# Optimising a nanobody against CheW, one step at a time

The target is the chemotaxis protein CheW from a Xanthomonadales bacterium, an adaptor that links chemoreceptors to the kinase CheA. The binder is a nanobody of 120 residues. Both chains are numbered sequentially, so the binder numbers are not a standard antibody scheme.

Target, CheW: MESRDLRGLLMTVTNGRVLLPNASVAEVITFSEPERVSNAPEWLFGRIRWRGWRIPLISFSLLAGMALEERVEGARVAVVKALDDPLRLPYIGVLTQGFPRLTTVSPDILVPNLDFSGERPGVLINLMLRDDQVVIPDLEAIESALRDVFANAA

Starting nanobody: QVQLQESGGGLVQAGGSLRLSCAASGSISKQLFMGWYRQAPGKQRELLASIIGEILMLYADSVKDRFTISRDNAKNTVYLQINSLKPEDTAVYYCNSVRVTSRNSGEEYWGQGTQVTVSS

In silico complex, binder last:
């Protein structure tokens, strides 16, 4: 019988932690210098090559207003499967500070952060994973923001 | 204020199934964490399943092989499919949600519950 235990990928980002289902992440790779995109917002570093794709590389911390600066030395990239238009934008690279950790999640340890106030761009929900504050990114909102940037860059 | 209303409970024979519904007043786009609990008389409330956005569906070990949580954003409803029911599943089933607001910490809401009774 197949287990329905969910494995999450816990990513350290600047000034926070991001949790995604492990199945949403195709690969974690080393940072490589991106090809810049004209008139891109600060959170979009550009595009990088991955397995024959040119995928956008973003800083979630800059996008969500969690940081004013981002460092890339020693960083990694989580290649995340996009939700909306996989034929045009199948993957998004998300900068991580260090190597993400696999963790098993369950309802008793992954609960809402009821003390959090305010909304941040690109954040779907603030949670507690045991004693750690984590966020779930709003992938749909992030994908929409990327589409807007690429529509204007043409 | 968000209001939650459970439905779909009732009397069912052991081995049977029910689909519980939790209808929310208004859009559930802001109720990104929704969960199902149950409470039998004289026992503590037990968390069974939670759904976070459309990304994560989590289950307690006691029910992970028999229960399924899902949501329908167009109907502002979260469901709990409860299969292979046993007499020990007899309880009042409650749904819960957490809404994040711009000026406050997350707001927690509870329904009034729906009774599930499983006969042998």

The site on CheW is mostly greasy. Strand residues L19, L20, P21, L110, V111, P112, L124, I125, L127 and I136 form its core, and two loops border it: V105 to D108 and N113 to S117. R4, D5 and L6 add a charged, polar edge with one more hydrophobic residue.

The starting nanobody covered this with L32 and F33 from CDR1, I52, I55, L56, L58 and Y59 from CDR2, and V98 and G106 from CDR3. Framework K64 paired with the target's D5. Structures and outcomes alike, whether up, down or level, are computed estimates, not measurements.

Each step below changed the parent, meaning the best design so far.

## 1. G106F

This mutation put phenylalanine at CDR3 position 106, where the parent's glycine made a backbone-to-backbone hydrogen bond with the target's L114.

So, the G106F variant versus the parent: it was predicted to bind far weaker. The parent stayed. The model gave no reliable placement, so there were no new contacts to read. A bulky ring in place of no side chain at all may have been hard for this version of the loop to absorb.

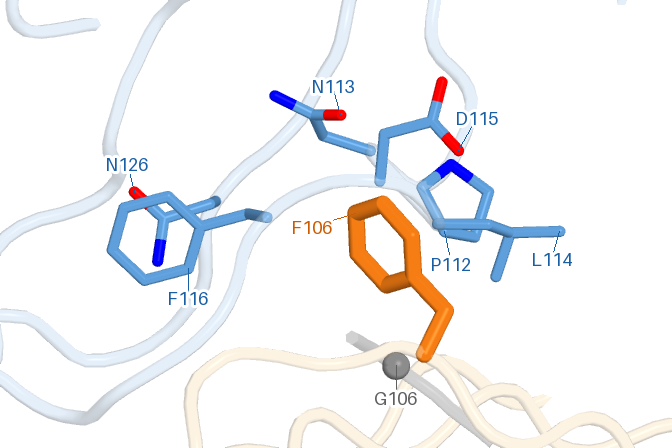
G106F laid onto the earlier design's pose, near target residues P112, N113, L114, D115, F116 and N126, with the old side chain gray, the new one orange and the target blue. Throughout, dashed lines are the polar contacts of just the one model drawn; the description keeps to bonds found in a majority of the models.

## 2. I52F and L58Y

Both mutations were in CDR2. In the parent, I52 touched the target's L110 and L127, while L58 sat against L6, S106, P107 and L110.

The double variant's affinity probably sank far below the parent's, so neither mutation was kept. Again the predicted complex was too uncertain to interpret. Both new side chains are larger aromatics, which may have crowded the greasy surface, but the pair can't be separated here.

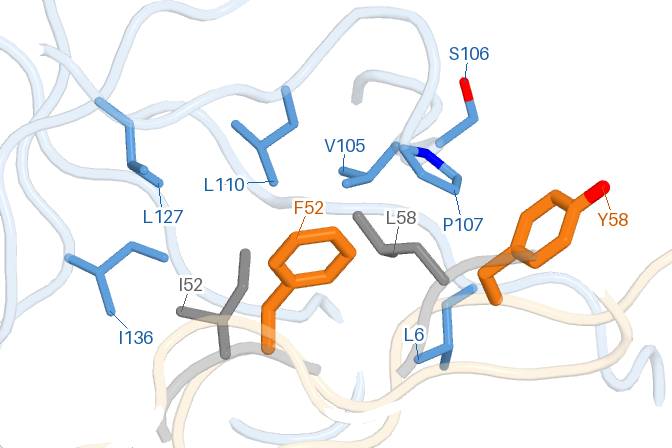
I52F and L58Y beside target residues L6, V105, S106, P107, L110, L127 and I136.

## 3. F33Y

The parent's F33, in CDR1, rested on the target's P112. Tyrosine keeps the aromatic ring and adds a hydroxyl.

Variant F33Y was annotated as strongly affinity-enhancing, a prediction that made it the new parent. Y33 still rested on P112, so the contacts alone don't explain so large a gain. The added polar group is the only chemical difference, and presumably it helped.

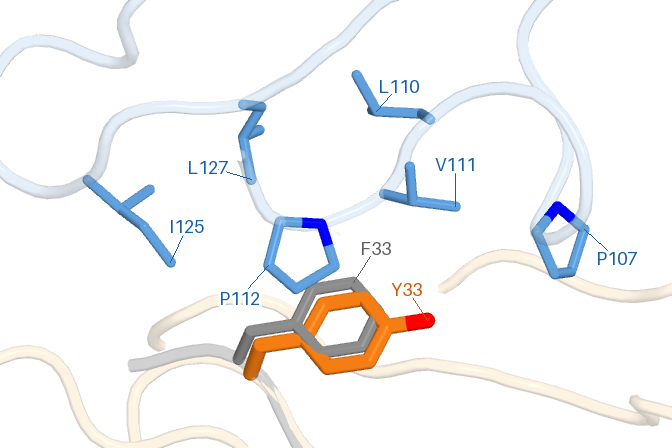
F33Y beside target residues P107, L110, V111, P112, I125 and L127.

## 4. Y33F and L58V

This step returned position 33 to phenylalanine and shortened L58 to valine. In the parent, Y33 touched P112, and L58 covered L6, S106, P107 and L110 of the target.

For the binder in complex with CheW, the pair was modelled as a strongly affinity-reducing change, and the parent stayed. No dependable pose came out. Losing the hydroxyl fits the previous step, and valine offers less greasy surface than leucine, but the shares are unknown.

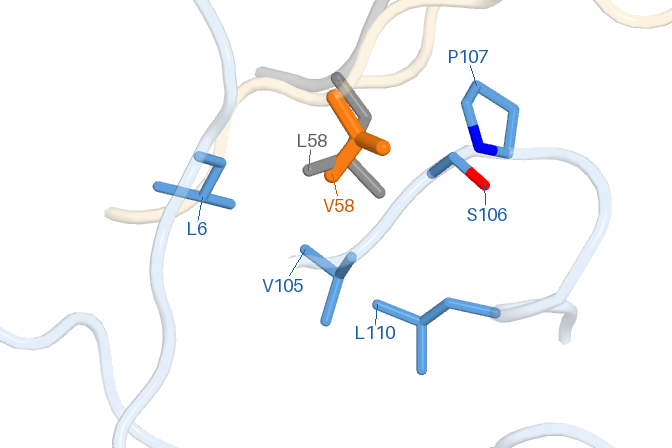
L58V beside target residues L6, V105, S106, P107 and L110.

## 5. Y33R and L56S

Arginine replaced Y33, the residue on the target's P112. Serine replaced L56, a CDR2 residue that touched L6 and P21.

So, the Y33R, L56S variant versus the parent: it was expected to bind far weaker, and it was dropped. The complex could not be placed with confidence. Putting a charge and a small polar group where the parent had mostly hydrophobic contacts probably suited this patch poorly.

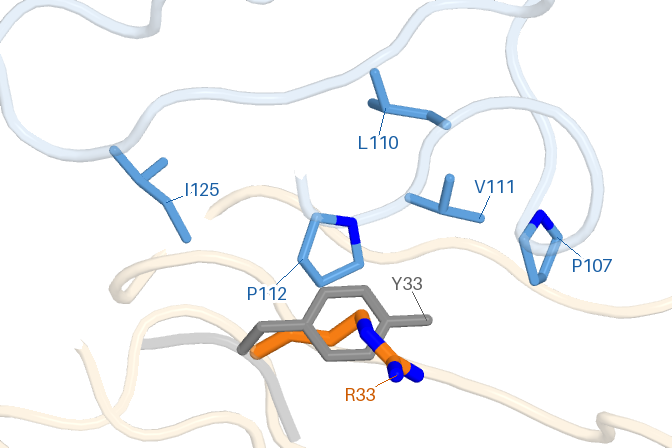
Y33R laid onto the earlier design's pose, near target residues P107, L110, V111, P112 and I125.

## 6. L58F and S105A

L58 kept its place over the target's L6, S106, P107 and L110 in the parent. S105, in CDR3, only grazed L114 and S117.

The L58F, S105A variant's affinity probably fell far below the parent's, so the parent stayed. The prediction settled on no clear pose. Phenylalanine is greasy like leucine but bulkier, so size is a plausible problem, though S105A changed at the same time.

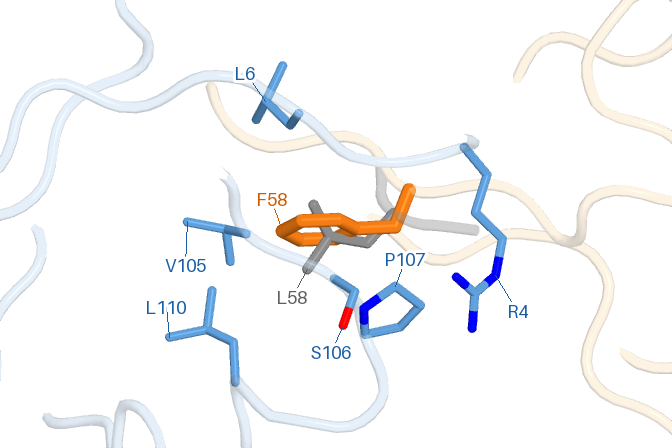
L58F beside target residues R4, L6, V105, S106, P107 and L110.

## 7. L58M and S105L

The same two positions changed again, from the same parent contacts: L58 on L6, S106, P107 and L110, and S105 lightly near L114 and S117.

Variant L58M, S105L was annotated as affinity-lowering, a plain predicted loss, and was not kept. This time the pose was readable. M58 held S106, P107 and L110 and picked up V105, but lost L6. L105 made only slight contact with L114, D115 and F116. The lost L6 contact may have contributed, though S105L can't be ruled out.

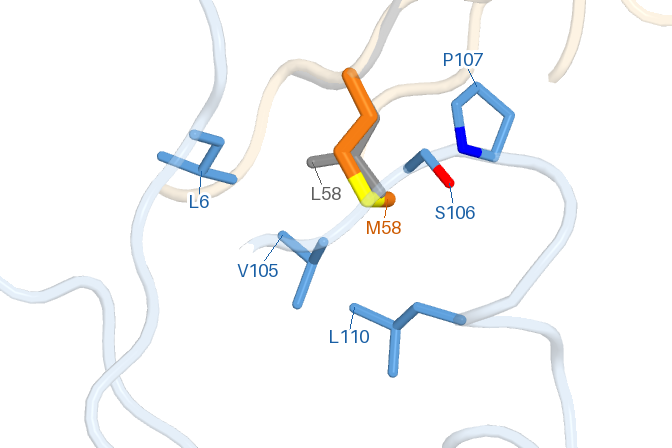
L58M beside target residues L6, V105, S106, P107 and L110.

## 8. L58F

This was the phenylalanine mutation on its own, replacing the leucine that covered the target's L6, S106, P107 and L110.

For the binder in complex with CheW, L58F was predicted to be a strongly affinity-reducing change, and the parent stayed. There was no trustworthy pose. This isolates the mutation: L58F was enough for a large predicted loss without S105A. Its greater bulk is the likely reason.

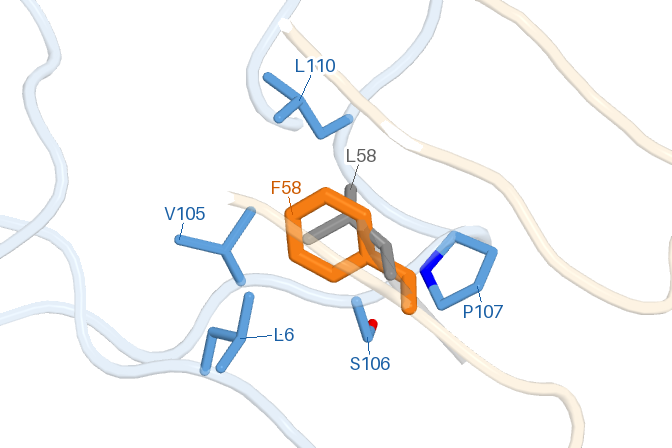
L58F, made alone, beside target residues L6, V105, S106, P107 and L110.

## 9. Y33K and T101W

Lysine replaced Y33, which touched the target's P112. Tryptophan replaced T101, a CDR3 residue with only marginal contact to G118.

So, the Y33K, T101W variant versus the parent: it was modelled as binding far weaker, and it was rejected. Its pose was unresolved. A positive charge in place of an aromatic ring beside proline is a plausible handicap, but the large T101W change may have mattered too.

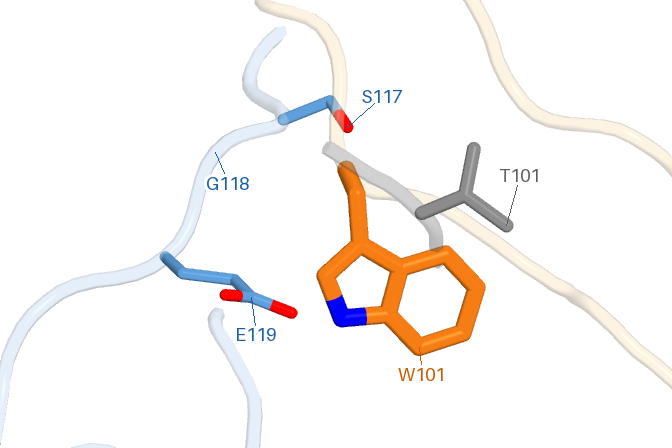
T101W laid onto the earlier design's pose, near target residues S117, G118 and E119.

## 10. L56F and N104R

L56 touched the target's L6 and P21. N104, in CDR3, came only lightly near S117.

The L56F, N104R variant's affinity probably rose above the parent's, and both mutations were carried forward. F56 now reached L19, L20, P21, V105, L110 and I136, and the neighbouring L58 gained V105. R104 formed hydrogen bonds to S117 through its backbone, not its side chain. The larger aromatic probably helped by covering more greasy surface, though N104R shares the credit.

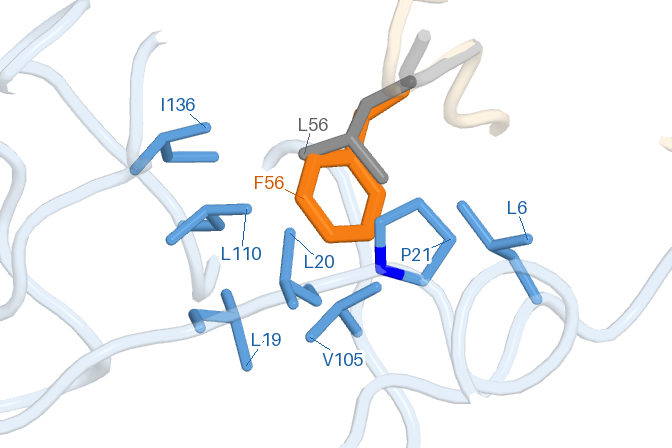
L56F beside target residues L6, L19, L20, P21, V105, L110 and I136.

## 11. Y33L and Y59K

Y33 still rested on the target's P112, and Y59, in CDR2, lay against R4. Leucine and lysine replaced them.

Variant Y33L, Y59K was annotated as strongly affinity-lowering, again by prediction, so the parent stayed. No usable pose emerged. Leucine is greasy but has neither the ring nor the hydroxyl of tyrosine, which may have hurt; the part played by Y59K is unknown.

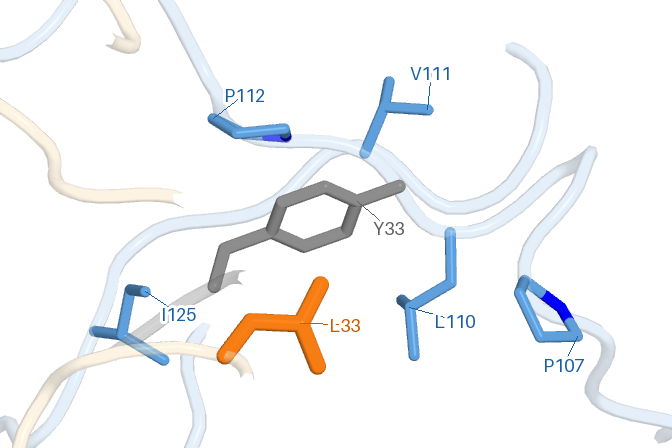
Y33L beside target residues P107, L110, V111, P112 and I125.

## 12. I55L

I55, in CDR2, touched the target's P21. Leucine is the same size and just as greasy, but branches differently.

For the binder in complex with CheW, I55L was a predicted affinity-neutral change, and the parent was retained. L55 kept P21 and added L83 and L139. Elsewhere, binder K30 gained salt bridges with D138 and E140, and Q31 met L124, while L32 lost L124 and I125 and I52 lost I125. These gains and losses may have cancelled out.

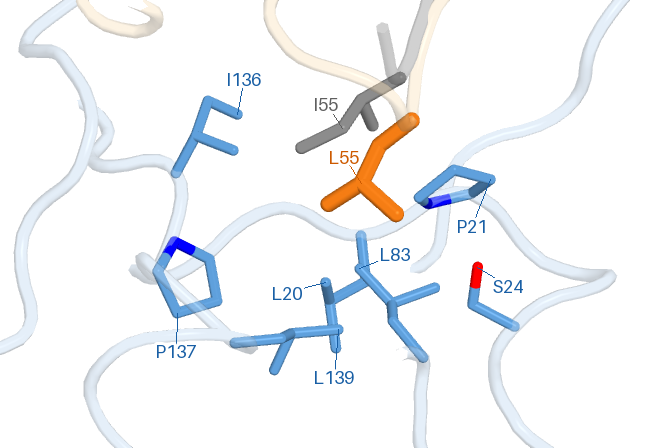
I55L beside target residues L20, P21, S24, L83, I136, P137 and L139.

## 13. Y59R and T101S

Y59 lay against the target's R4, and T101 shared a backbone-to-backbone hydrogen bond with G118.

So, the Y59R, T101S variant versus the parent: they were predicted to bind about the same, and the parent stayed. R59 only skimmed S3, R4 and P107, and S101 came lightly near E119. The backbone hydrogen bonds from K64 and F67 to R4 disappeared. Two like charges, R59 and R4, may have disfavoured close contact, yet the contacts don't explain why the overall prediction held level.

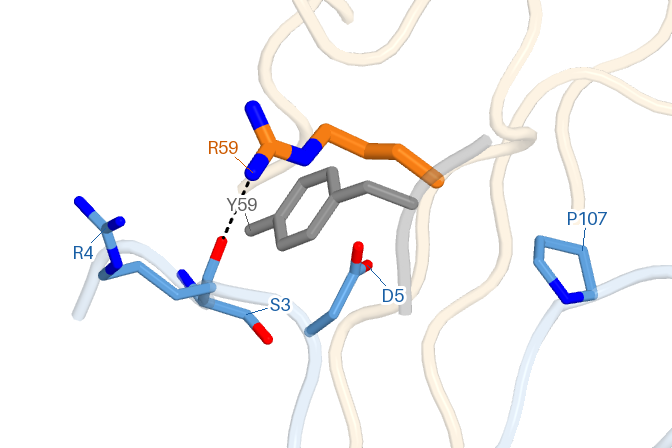
Y59R beside target residues S3, R4, D5 and P107.

## 14. S50W and Y59A

S50, in CDR2, made slight contact with the target's P107. Y59 again lay against R4.

The S50W, Y59A variant's affinity probably dropped far below the parent's, so it was discarded. W50 covered L6, S106, P107 and L110, but A59 had only a faint contact with L6. The whole binder shifted, and L32 lost L124, I52 lost L110 and F56 lost V105. The bulky tryptophan may have displaced established contacts, though Y59A also removed a ring.

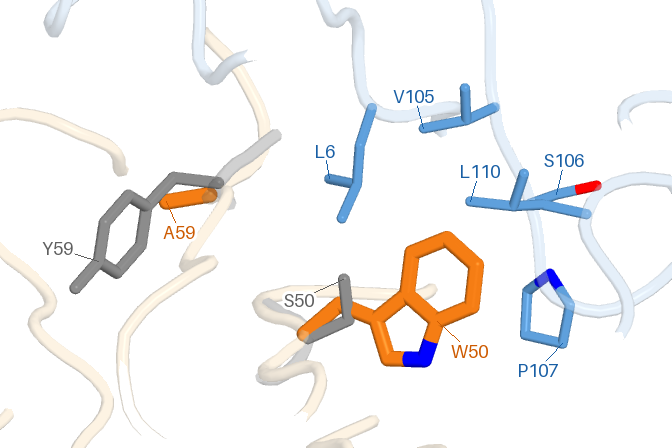
S50W and Y59A, with the old binder laid onto the new pose, near target residues L6, V105, S106, P107 and L110.

## 15. Y33M and I52V

Y33 rested on the target's P112, and I52 touched L110, I125 and L127. Both replacements were hydrophobic.

Variant Y33M, I52V was annotated as strongly affinity-lowering, as a computed result, and the parent stayed. M33 still met P112, but V52 kept only L127. The pose moved: I55 gained L83 and V100 gained P112, while L32 lost L124 and I125 and F56 lost V105. Valine's smaller size fits its shorter reach, but the pair leaves the main cause open.

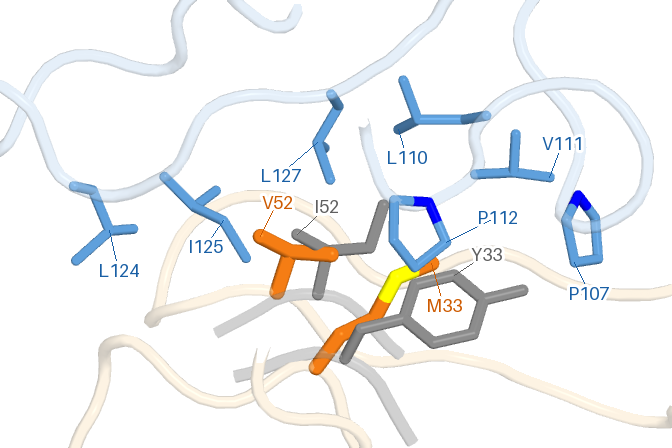
Y33M and I52V beside target residues P107, L110, V111, P112, L124, I125 and L127.

## 16. E54N and G106F

E54, in CDR2, had no lasting contact with the target. G106 now made only slight contact with L114. The phenylalanine from step 1 was thus tried again, in a changed parent.

For the binder in complex with CheW, the pair was predicted to be an affinity-enhancing change, and both mutations entered the new parent. F106 now lay against L114, V100 reached L114 too, Y33 added V111 and I55 added I136. N54 still touched nothing steadily. Greasy contact with L114 probably helped, but E54N was not isolated, and the contacts don't show why F106 fared differently here.

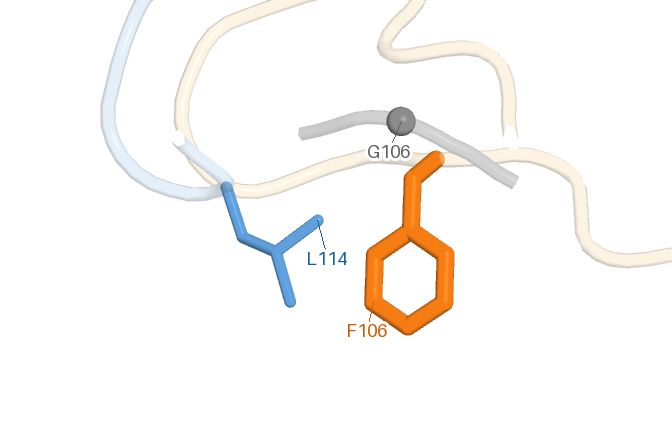
G106F beside target residue L114.

## 17. L32N and I52V

L32 touched the target's L124 and I125, and I52 touched L110, I125 and L127.

So, the L32N, I52V variant versus the parent: they were predicted to bind about the same, and the parent was kept. N32 still reached L124 and I125, V52 kept only L127, and I55 lost I136. The lost contacts would suggest some weakening, so they don't explain the level result.

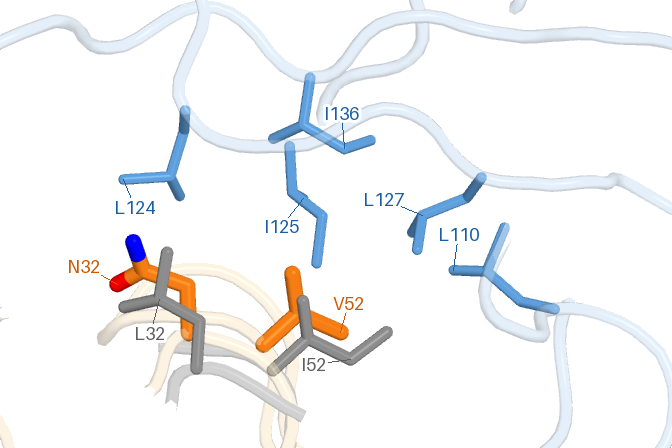
L32N and I52V beside target residues L110, L124, I125, L127 and I136.

## The final design

The best design was the one from step 16, carrying F33Y, L56F, N104R, E54N and G106F. It was predicted to bind far better than the starting nanobody.

Final nanobody: QVQLQESGGGLVQAGGSLRLSCAASGSISKQLYMGWYRQAPGKQRELLASIIGNIFMLYADSVKDRFTISRDNAKNTVYLQINSLKPEDTAVYYCNSVRVTSRRSFEEYWGQGTQVTVSS

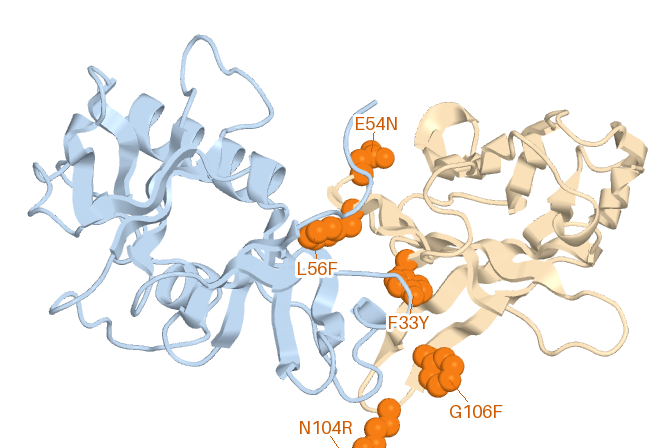
The whole final complex, with the target pale blue, the binder pale orange and the side chains that differ from the start shown as orange spheres.

## What this target wants from a binder

The predictions favor a greasy CDR2 surface with carefully chosen sizes. Position 58 should stay leucine: phenylalanine alone was predicted to be much worse, and tyrosine, valine and methionine all appeared in losing pairs. Position 56 favors phenylalanine, which spans L6, L19, L20, P21, V105, L110 and I136, although its gain came together with N104R. Serine there was in a losing pair.

Position 33 favors tyrosine, beside the target's V111 and P112. Its gain over phenylalanine was isolated. Arginine, lysine, leucine and methionine all fell in losing pairs, so avoid charge or loss of the ring there.

Some positions look more forgiving. Isoleucine and leucine were level at 55. Valine at 52 was level alongside L32N, but not alongside Y33M. Tyrosine at 59 touches R4, and arginine was tolerated there with T101S, while lysine and alanine sat in losing pairs.

In CDR3, phenylalanine at 106 suits L114 in the final setting but not in the original one, so its value depends on its surroundings. In the final model, R104 also forms a salt bridge with the target's D115, as framework K64 does with D5. Positive charge therefore looks best aimed at those acidic residues, not at the greasy centre. Large additions such as tryptophan at 50 or 101 deserve caution, though neither was tested alone.